The starting design was a 117-residue nanobody directed at a plasmid stabilization system protein from Terriglobus roseus. All the structures and changes in binding described here were computed, not measured, and residues are numbered sequentially along each chain rather than by an antibody scheme.

Target: MAFPIELTRRAERDLAHIAKFVEVQLHQAASDWFVGLTDTILSLRHLPKRGSLVAGKSGRRQLFYGSKPHVYKVIYVVNDTAGKVTILQVRHGARRPIR

Starting nanobody: QVQLVESGGGLVQPGGSLRLSCAASRSLSNRDLVGWYRQAPGKERESVASHIGNLPAAYADSVKGRFTISRDNAKNTVYLQMNSLKPEDTAVYYCTTVRGLFERDSWGQGTQVTVSS

The predicted pose of the binder on its target:
């Protein structure tokens, strides 16, 4: 079954900040780039458990979008009982941790 | 709301191939998330394949390497190429589309695929 997407207030603010960053800091192709981020979020309506589990964060999953230097993580949970996906935050991807 | 009509189902022997088509009543674009679901008797509906924009298509593990989702936006059509079919692929297959995080998904009526010797 397709999973409805729900965004937390934090995730909404994250997307607003990223949209502003794209508008101000990136050149003409920036709107297409941001659409790819929102496409990534929408894609979680299908096969939402394909995202990797976040180490040390029970039940949280992540998908990555973008390429260096602008890689972002979509952090979310899948609620099988409620049949929905909740986007918790979207943040700039740090370098892959060694630990 | 878009209307979707699936076709191309049928009876096929194990190892065979089928190509499902899904005709949409409106123009499709790269902004549309398209997908295929299936439901076997007595089982819950499961996602099989999906695609949006320039992202890689996503597939259920049970069909990776055998099924390919594609689309022809000029013909408002979504496809599912199913190769190396197995009896466990027997199900009603449904096409879906949605454009936007808060929109309702559109669903077709389904097409039956039966893999049996």
């Amino acid at each position: 079954m397709a999973f409805p997407i729900e965004l937390t207030r934090r995730a909404e603010r994250d997307l607003a900040h990223i949209a502003k960053f794209v508008e101000v800091q990136l050149h003409q192709a920036a709107s297409d780039w941001f659409v790819g981020l929102t496409d990534t979020i929408l894609s979680l309506r299908h096969l939402p458990k394909r995202g990797s589990l976040v180490a040390g964060k029970s039940g949280r999953r992540q998908l990555f979008y973008g390429s260096k230097p602008h890689v972002y993580k979509v952090i979310y949970v899948v609620n099988d009982t409620a049949g929905k996906v909740t986007i918790l935050q979207v943040r700039h991807g740090a370098r892959r941790p060694i630990r | 709301q878009v209307q979707l009509v699936e076709s191309g189902g049928g009876l096929v022997q194990p190892g065979g191939s089928l190509r499902l088509s899904c005709a949409a009543s409106r123009s499709l674009s790269n902004r549309d998330l398209v997908g295929w679901y299936r439901q076997a008797p007595g089982k819950e509906r499961e996602s099989v394949a999906s695609h949006i924009g320039n992202l890689p298509a996503a597939y259920a593990d049970s069909v990776k390497g055998r099924f390919t989702i594609s689309r022809d936006n000029a013909k408002n059509t979504v496809y599912l190429q199913m190769n190396s079919l197995k009896p466990e692929d027997t199900a009603v297959y449904y096409c879906t589309t949605v454009r936007g995080l808060f929109e309702r998904d559109s669903w077709g009526q389904g097409t039956q695929v039966t893999v049996s010797s």

The nanobody lay across a target helix and the loop that follows it. In CDR1, Arg31 formed a salt bridge with target Asp39, and Leu33 rested on target Leu42, Ser43, Arg45 and His46. In CDR2, Ile52 and Leu55 covered the helix around target Asp39, while Ser50 met target His46 and Ala58 met target Arg50. CDR3 placed Leu101 against target Ile5, Ile41 and Leu42 and paired Asp105 with target Arg45. Framework residues Tyr37 and Trp107 lay against the target's N-terminus.

The first mutant, Asp105→Glu, was expected to enhance affinity. Glutamate kept the salt bridge to target Arg45 and also packed against target Ala2, although the nanobody's Tyr37 lost its hydrogen bond to the target Arg45 backbone. The extra methylene probably let the same charge reach further across the surface. This mutant became the current lead.

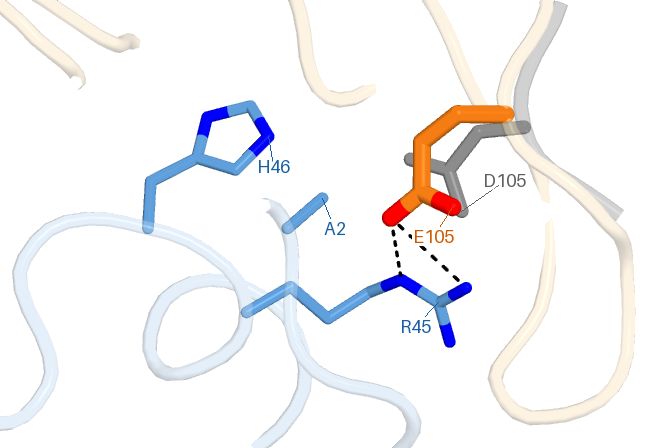
Asp105→Glu near target Ala2, Arg45 and His46, with the old side chain in gray, the new one in orange and target residues in blue. The close-ups each come from a single predicted structure, whose polar contacts are dashed; the text counts only contacts that most of the models share.

Leu101→Trp was also expected to help. Leucine had touched target Ile5, Ile41 and Leu42. Tryptophan lay against Ile5, Leu7 and Leu42, kept the backbone hydrogen bond to target Arg45 and added a main-chain bond with Ile5. The large indole seemed well suited to this hydrophobic patch between strand and helix. Elsewhere in the nanobody, Glu105 lost its salt bridge, but Ser50 gained a hydrogen bond to target His46 and the Gly100 backbone gained one to target Arg45. Trp101 was carried forward.

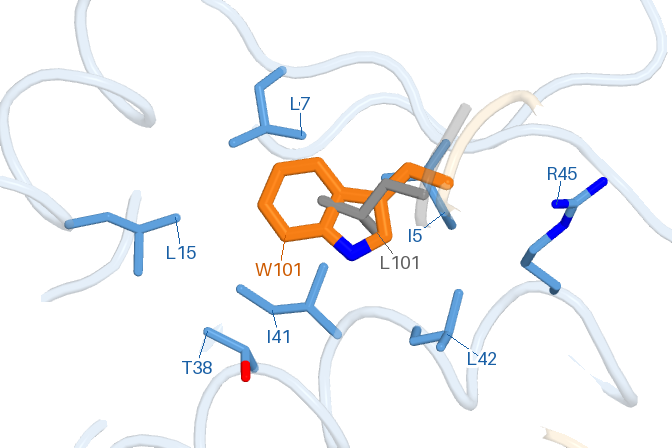
Leu101→Trp among target Ile5, Leu7, Ile41, Leu42 and Arg45.

With Ile52→Lys, affinity was expected to fall. Like isoleucine, lysine packed on target Asp39 and Leu42, and it added a salt bridge to Asp39. However, the nanobody's Arg31 lost its own bridge to that aspartate, so the new charge apparently just displaced an existing partner. Ile52 stayed.

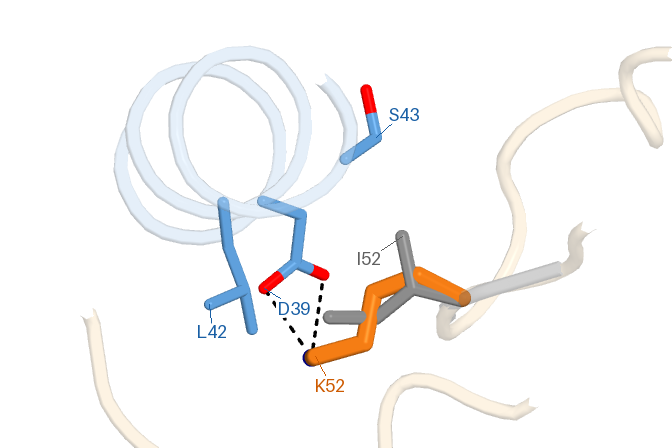
Ile52→Lys beside target Asp39, Leu42 and Ser43.

Ser50→Gly + Val98→Leu + Glu103→Leu was expected to hurt badly, and no reliable binding pose emerged. In the current lead, Ser50 hydrogen-bonded to target His46, Val98 packed on target Arg45, and the Glu103 backbone bonded to that same arginine. Losing the hydroxyl or crowding the arginine could each have been costly, but the effects could not be separated.

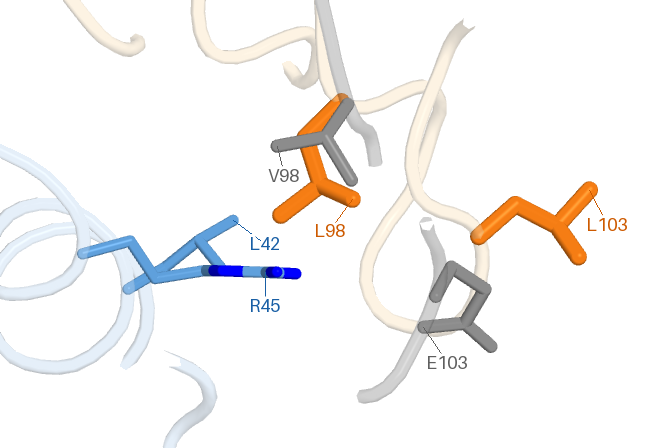
Val98→Leu and Glu103→Leu near target Leu42 and Arg45, with the mutant laid onto the earlier design's pose.

Gly53→His + Tyr59→Leu + Glu105→Ile was likewise expected to reduce affinity sharply, leaving the model unsure where the nanobody sat. Gly53 and Tyr59 had only grazed target Asp39 and Leu47, respectively. Glu105 had packed on target Ala2 and hydrogen-bonded to target His46, a bond that an isoleucine side chain cannot make. That loss was a plausible cause, though not an isolated one.

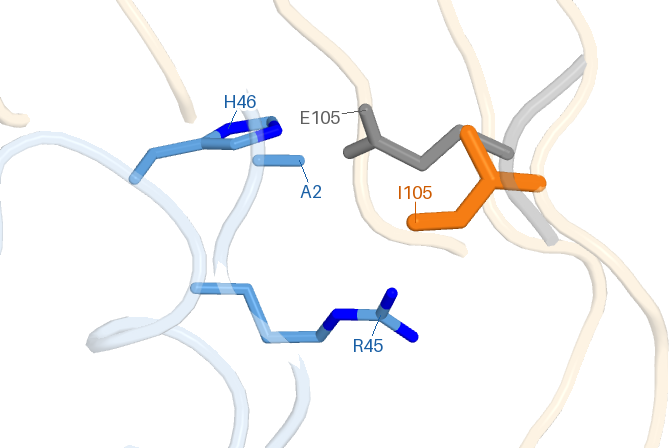
Glu105→Ile near target Ala2, Arg45 and His46, with the mutant superimposed on the earlier design's pose.

The combination Val34→Leu + Leu55→Asn + Arg104→Pro was expected to enhance affinity. Leu55 had rested on target Asp39, Thr40 and Tyr65, whereas asparagine hydrogen-bonded to Thr40 and to the backbone of target Gly36, suggesting that an amide suited this polar stretch of helix. Position 34 still only brushed target His46, and position 104 had no lasting contact before or after, although proline may have stiffened CDR3. The nanobody's Tyr37 gained a hydrogen bond to target His46, while its Leu33 drew away from target Leu42 and Ser43. No single substitution could be credited, and all three entered the current lead.

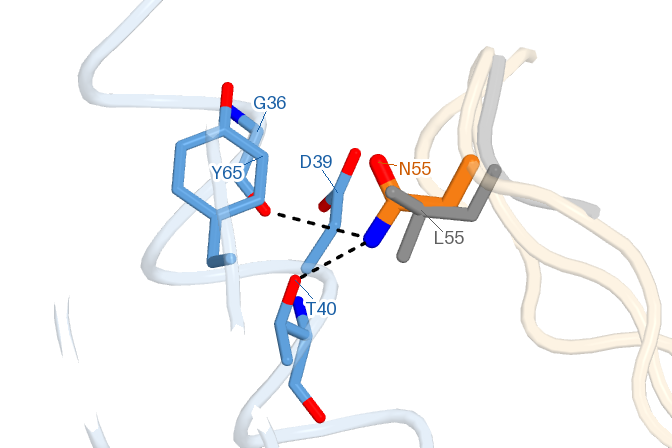
Leu55→Asn beside target Gly36, Asp39, Thr40 and Tyr65.

A large drop in affinity was expected from Asn30→His + Arg31→Leu + Gly35→Ala. Leucine gave up Arg31's salt bridge to target Asp39 and scarcely reached target Leu42, while His30 stayed at the fringe of the interface. Ala35 packed on target His46, but the nanobody's Ser50 lost its hydrogen bond to that histidine. The missing polar interactions probably outweighed the added packing.

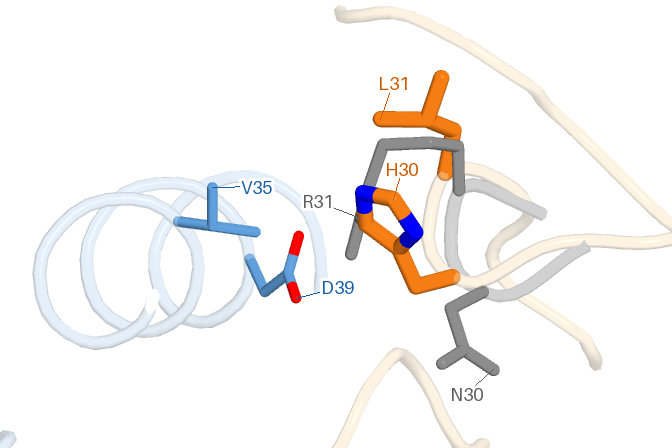
Arg31→Leu and Asn30→His near target Val35 and Asp39.

Ser50→Asp + Ile52→Pro + Tyr59→His was expected to hurt severely and gave no dependable pose. It put a charge where a small hydroxyl had bonded to target His46, removed the isoleucine that covered target Asp39 and Leu42, and altered a marginal contact with target Leu47. Proline may also have distorted CDR2, but any of the three could have contributed.

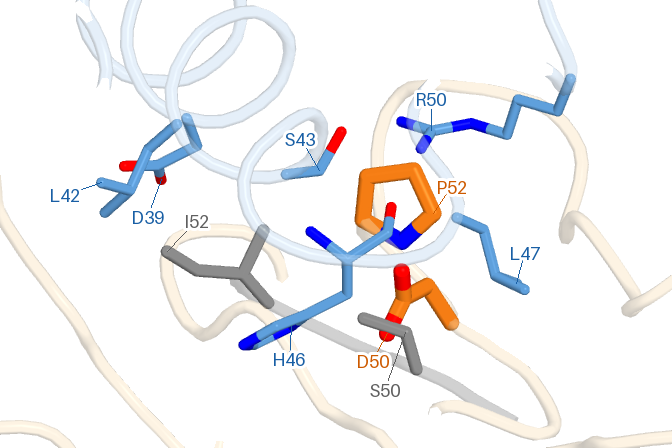
Ser50→Asp and Ile52→Pro near target Asp39, Leu42, His46 and Arg50.

The single substitution Glu105→Ser was expected to reduce affinity greatly. In the current lead, glutamate packed on target Ala2 and hydrogen-bonded to its backbone and to target His46. Serine made only glancing contact with Ala2. The nanobody's Ser50 also lost its bond to target His46, and its Tyr37 switched from the backbone of target Ala2 to that of Met1. Together with the earlier gain over aspartate, this suggested that the site needed a polar group on a long side chain.

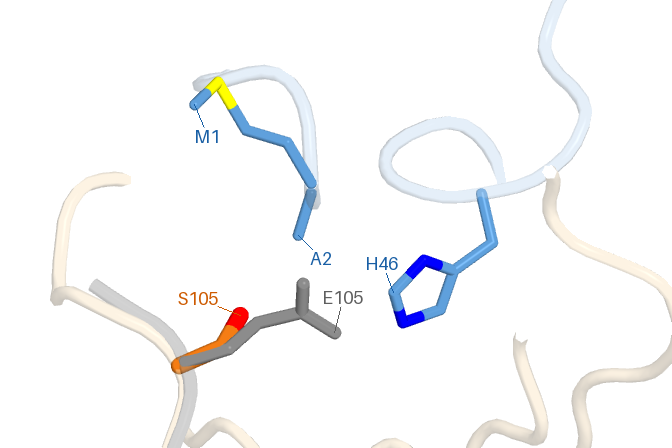
Glu105→Ser near target Met1, Ala2 and His46.

For Leu33→Phe + Tyr59→Arg + Gly100→Glu, the expected harm was again large, and the complex could not be modelled with confidence. Leu33 had sat against target Arg45 and His46, the Gly100 backbone had bonded to that arginine, and Tyr59 had lain at the edge of target Leu47. A ring at 33 or a side chain at 100 might have disturbed the fit, but neither was tested alone.

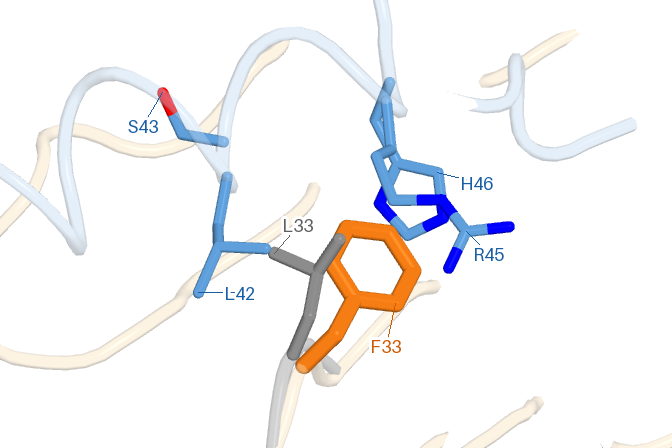
Leu33→Phe near target Leu42, Ser43, Arg45 and His46, with the mutant placed in the earlier design's pose.

Ile52→His + Tyr59→Phe + Phe102→Met was expected to reduce affinity substantially. Histidine kept isoleucine's contact with target Asp39 but not with Leu42, methionine lost Phe102's packing on target Pro4, and position 59 remained peripheral. The backbone bonds from the nanobody's Gly100 and Glu103 to target Arg45 disappeared, as did the one from Trp101 to target Ile5. CDR3 appeared to have loosened its hold.

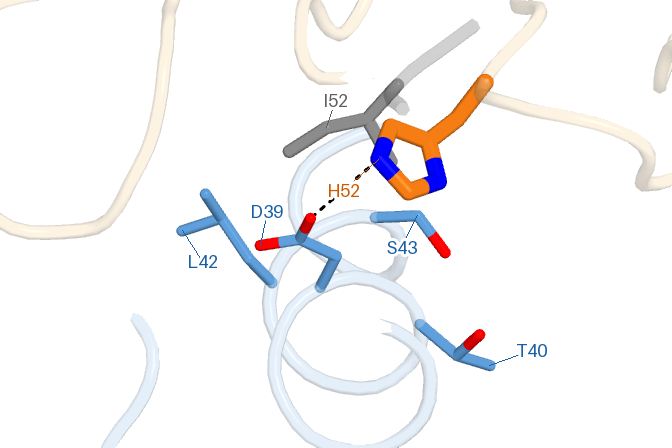
Ile52→His near target Asp39, Thr40, Leu42 and Ser43.

Ala58→Pro was expected to hurt. Proline retained alanine's packing on target Arg50 and added contact with target Leu47, so the contacts did not explain the result. The ring may have strained the nanobody's backbone.

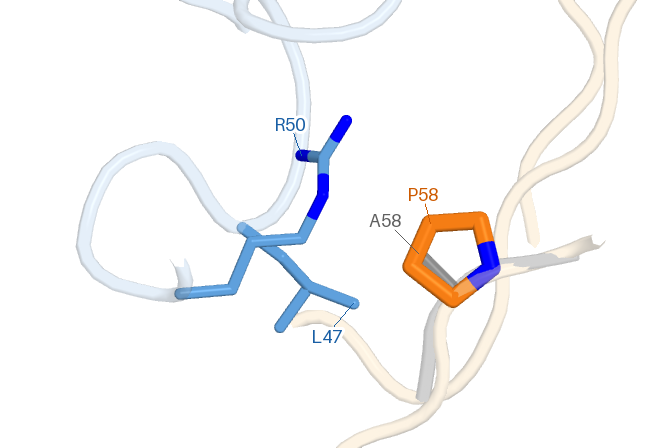
Ala58→Pro beside target Leu47 and Arg50.

Lower affinity was also expected for Asn30→His + Gly53→Met + Ala58→Val. His30 only skimmed target Val35 and Asp39, and Met53 lost glycine's faint contact with Asp39. Valine, like proline, reached target Leu47 as well as Arg50. Again the extra packing came with no net benefit, though the cause of the decline was unclear.

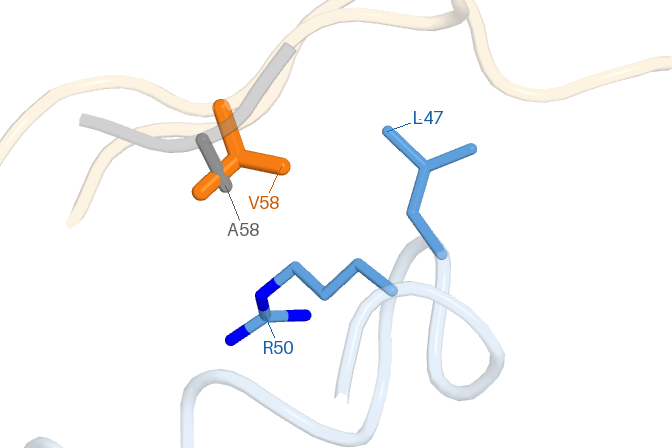
Ala58→Val beside target Leu47 and Arg50.

On its own, Ile52→His was expected to reduce affinity. Histidine gained a hydrogen bond to target Asp39 but gave up isoleucine's packing on target Leu42. In addition, the nanobody's Asn55 lost its bond to target Thr40, its Tyr37 lost the bond to target Ala2, and its Ala58 left target Arg50. As with lysine, engaging the aspartate from this position seemed to unsettle other contacts. The decline was smaller than in the triple mutant containing His52, implying that Tyr59→Phe, Phe102→Met or both had added to the harm there.

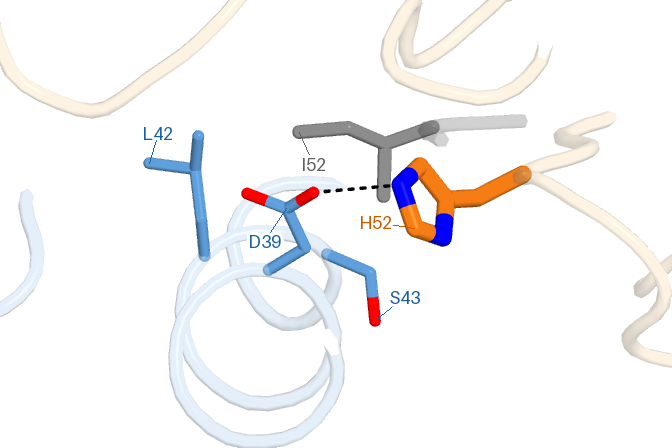
Ile52→His beside target Asp39, Leu42 and Ser43.

Arg99→Lys was expected to leave affinity essentially unchanged. Both side chains are long and positively charged, and neither did more than brush target Arg45. The current lead kept its arginine.

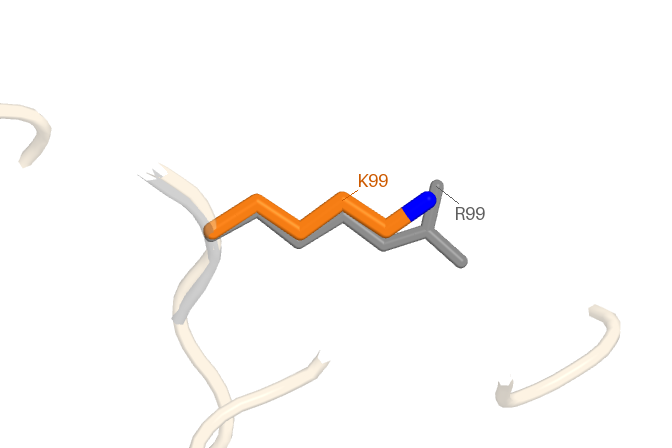
Arg99→Lys, with no target residue close enough to be drawn.

Arg31→Tyr + Leu33→Tyr + Glu103→Asp was expected to hurt a great deal, yielding no trustworthy pose. It removed the charge that paired with target Asp39, put a bulky ring where leucine had fitted against target Arg45 and His46, and shortened a residue whose backbone bonded to that arginine. The result echoed earlier mutants at 31, 33 and 103, without singling out any one position.

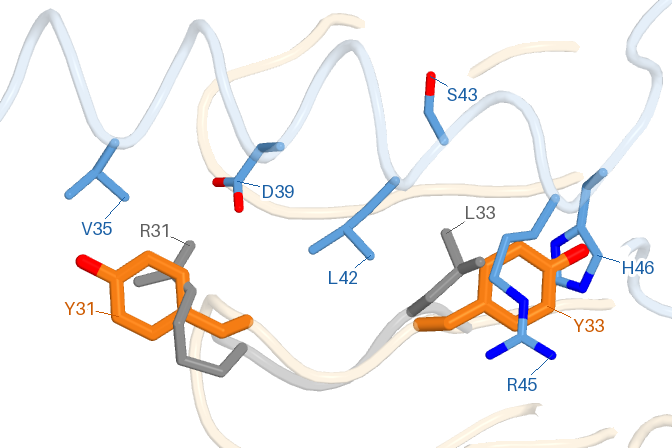
Arg31→Tyr and Leu33→Tyr near target Val35, Asp39, Leu42, Arg45 and His46, with the mutant laid onto the earlier design's pose.

Ala58→Asp was expected to reduce affinity. Aspartate kept alanine's packing on target Arg50 and added a salt bridge to it, but the nanobody's Ser50 lost its hydrogen bond to target His46. A probably solvent-exposed ion pair may have been too weak to repay that loss. Ala58 was retained.

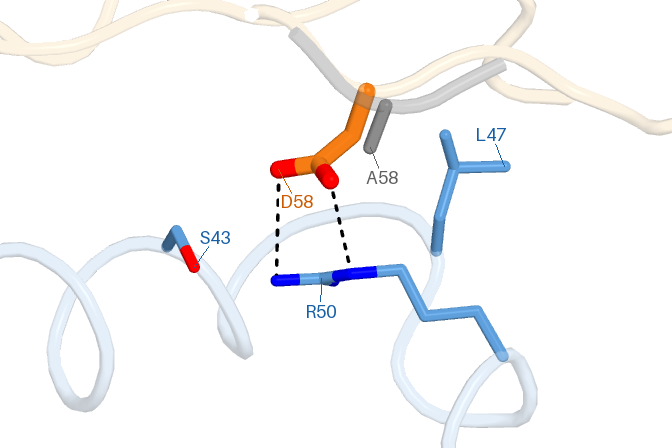
Ala58→Asp near target Ser43, Leu47 and Arg50.

The best design overall therefore carried Val34→Leu + Leu55→Asn + Leu101→Trp + Arg104→Pro + Asp105→Glu. It had a confidently modelled interface and was expected to bind far better than the starting nanobody.

Final nanobody: QVQLVESGGGLVQPGGSLRLSCAASRSLSNRDLLGWYRQAPGKERESVASHIGNNPAAYADSVKGRFTISRDNAKNTVYLQMNSLKPEDTAVYYCTTVRGWFEPESWGQGTQVTVSS

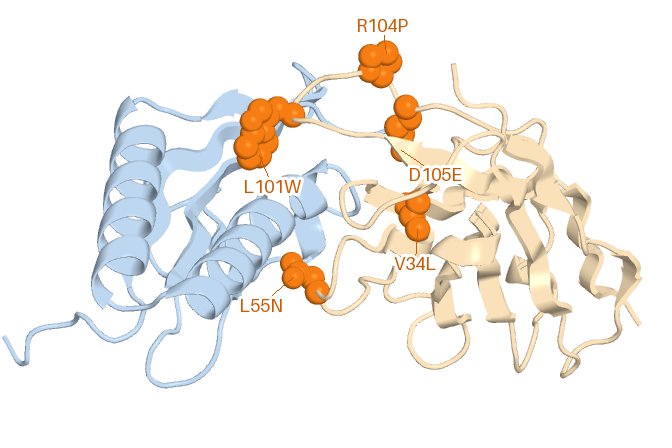
The final complex, with the target in pale blue, the nanobody in pale orange and the side chains that differ from the start as orange spheres.

For this target, the predictions favored a large aromatic side chain at nanobody position 101, against target Ile5, Ile41 and Leu42, and a long polar one, glutamate, at 105, reaching target Ala2 and His46. Around these, CDR3 backbone bonds held target Arg45 and Ile5, Phe102 covered target Pro4, and the hydroxyls of Tyr37 and Ser50 engaged target His46. Along the target helix, the preferred arrangement had Arg31 paired with target Asp39, hydrophobic Ile52 over target Leu42, and Asn55 bonded to target Gly36 and Thr40. The evidence for positions 31, 50, 55 and 102 came only from combined substitutions.

The predictions disfavored a short side chain at 105, lysine or histidine at 52, and proline or aspartate in place of the small Ala58. Less directly, they argued against aromatic rings at 33 and against replacing Tyr59, since every combination containing such a change fared much worse. A new salt bridge or hydrogen bond was not expected to help merely by being added, particularly when it came at the cost of the existing bonds to target Asp39 or His46.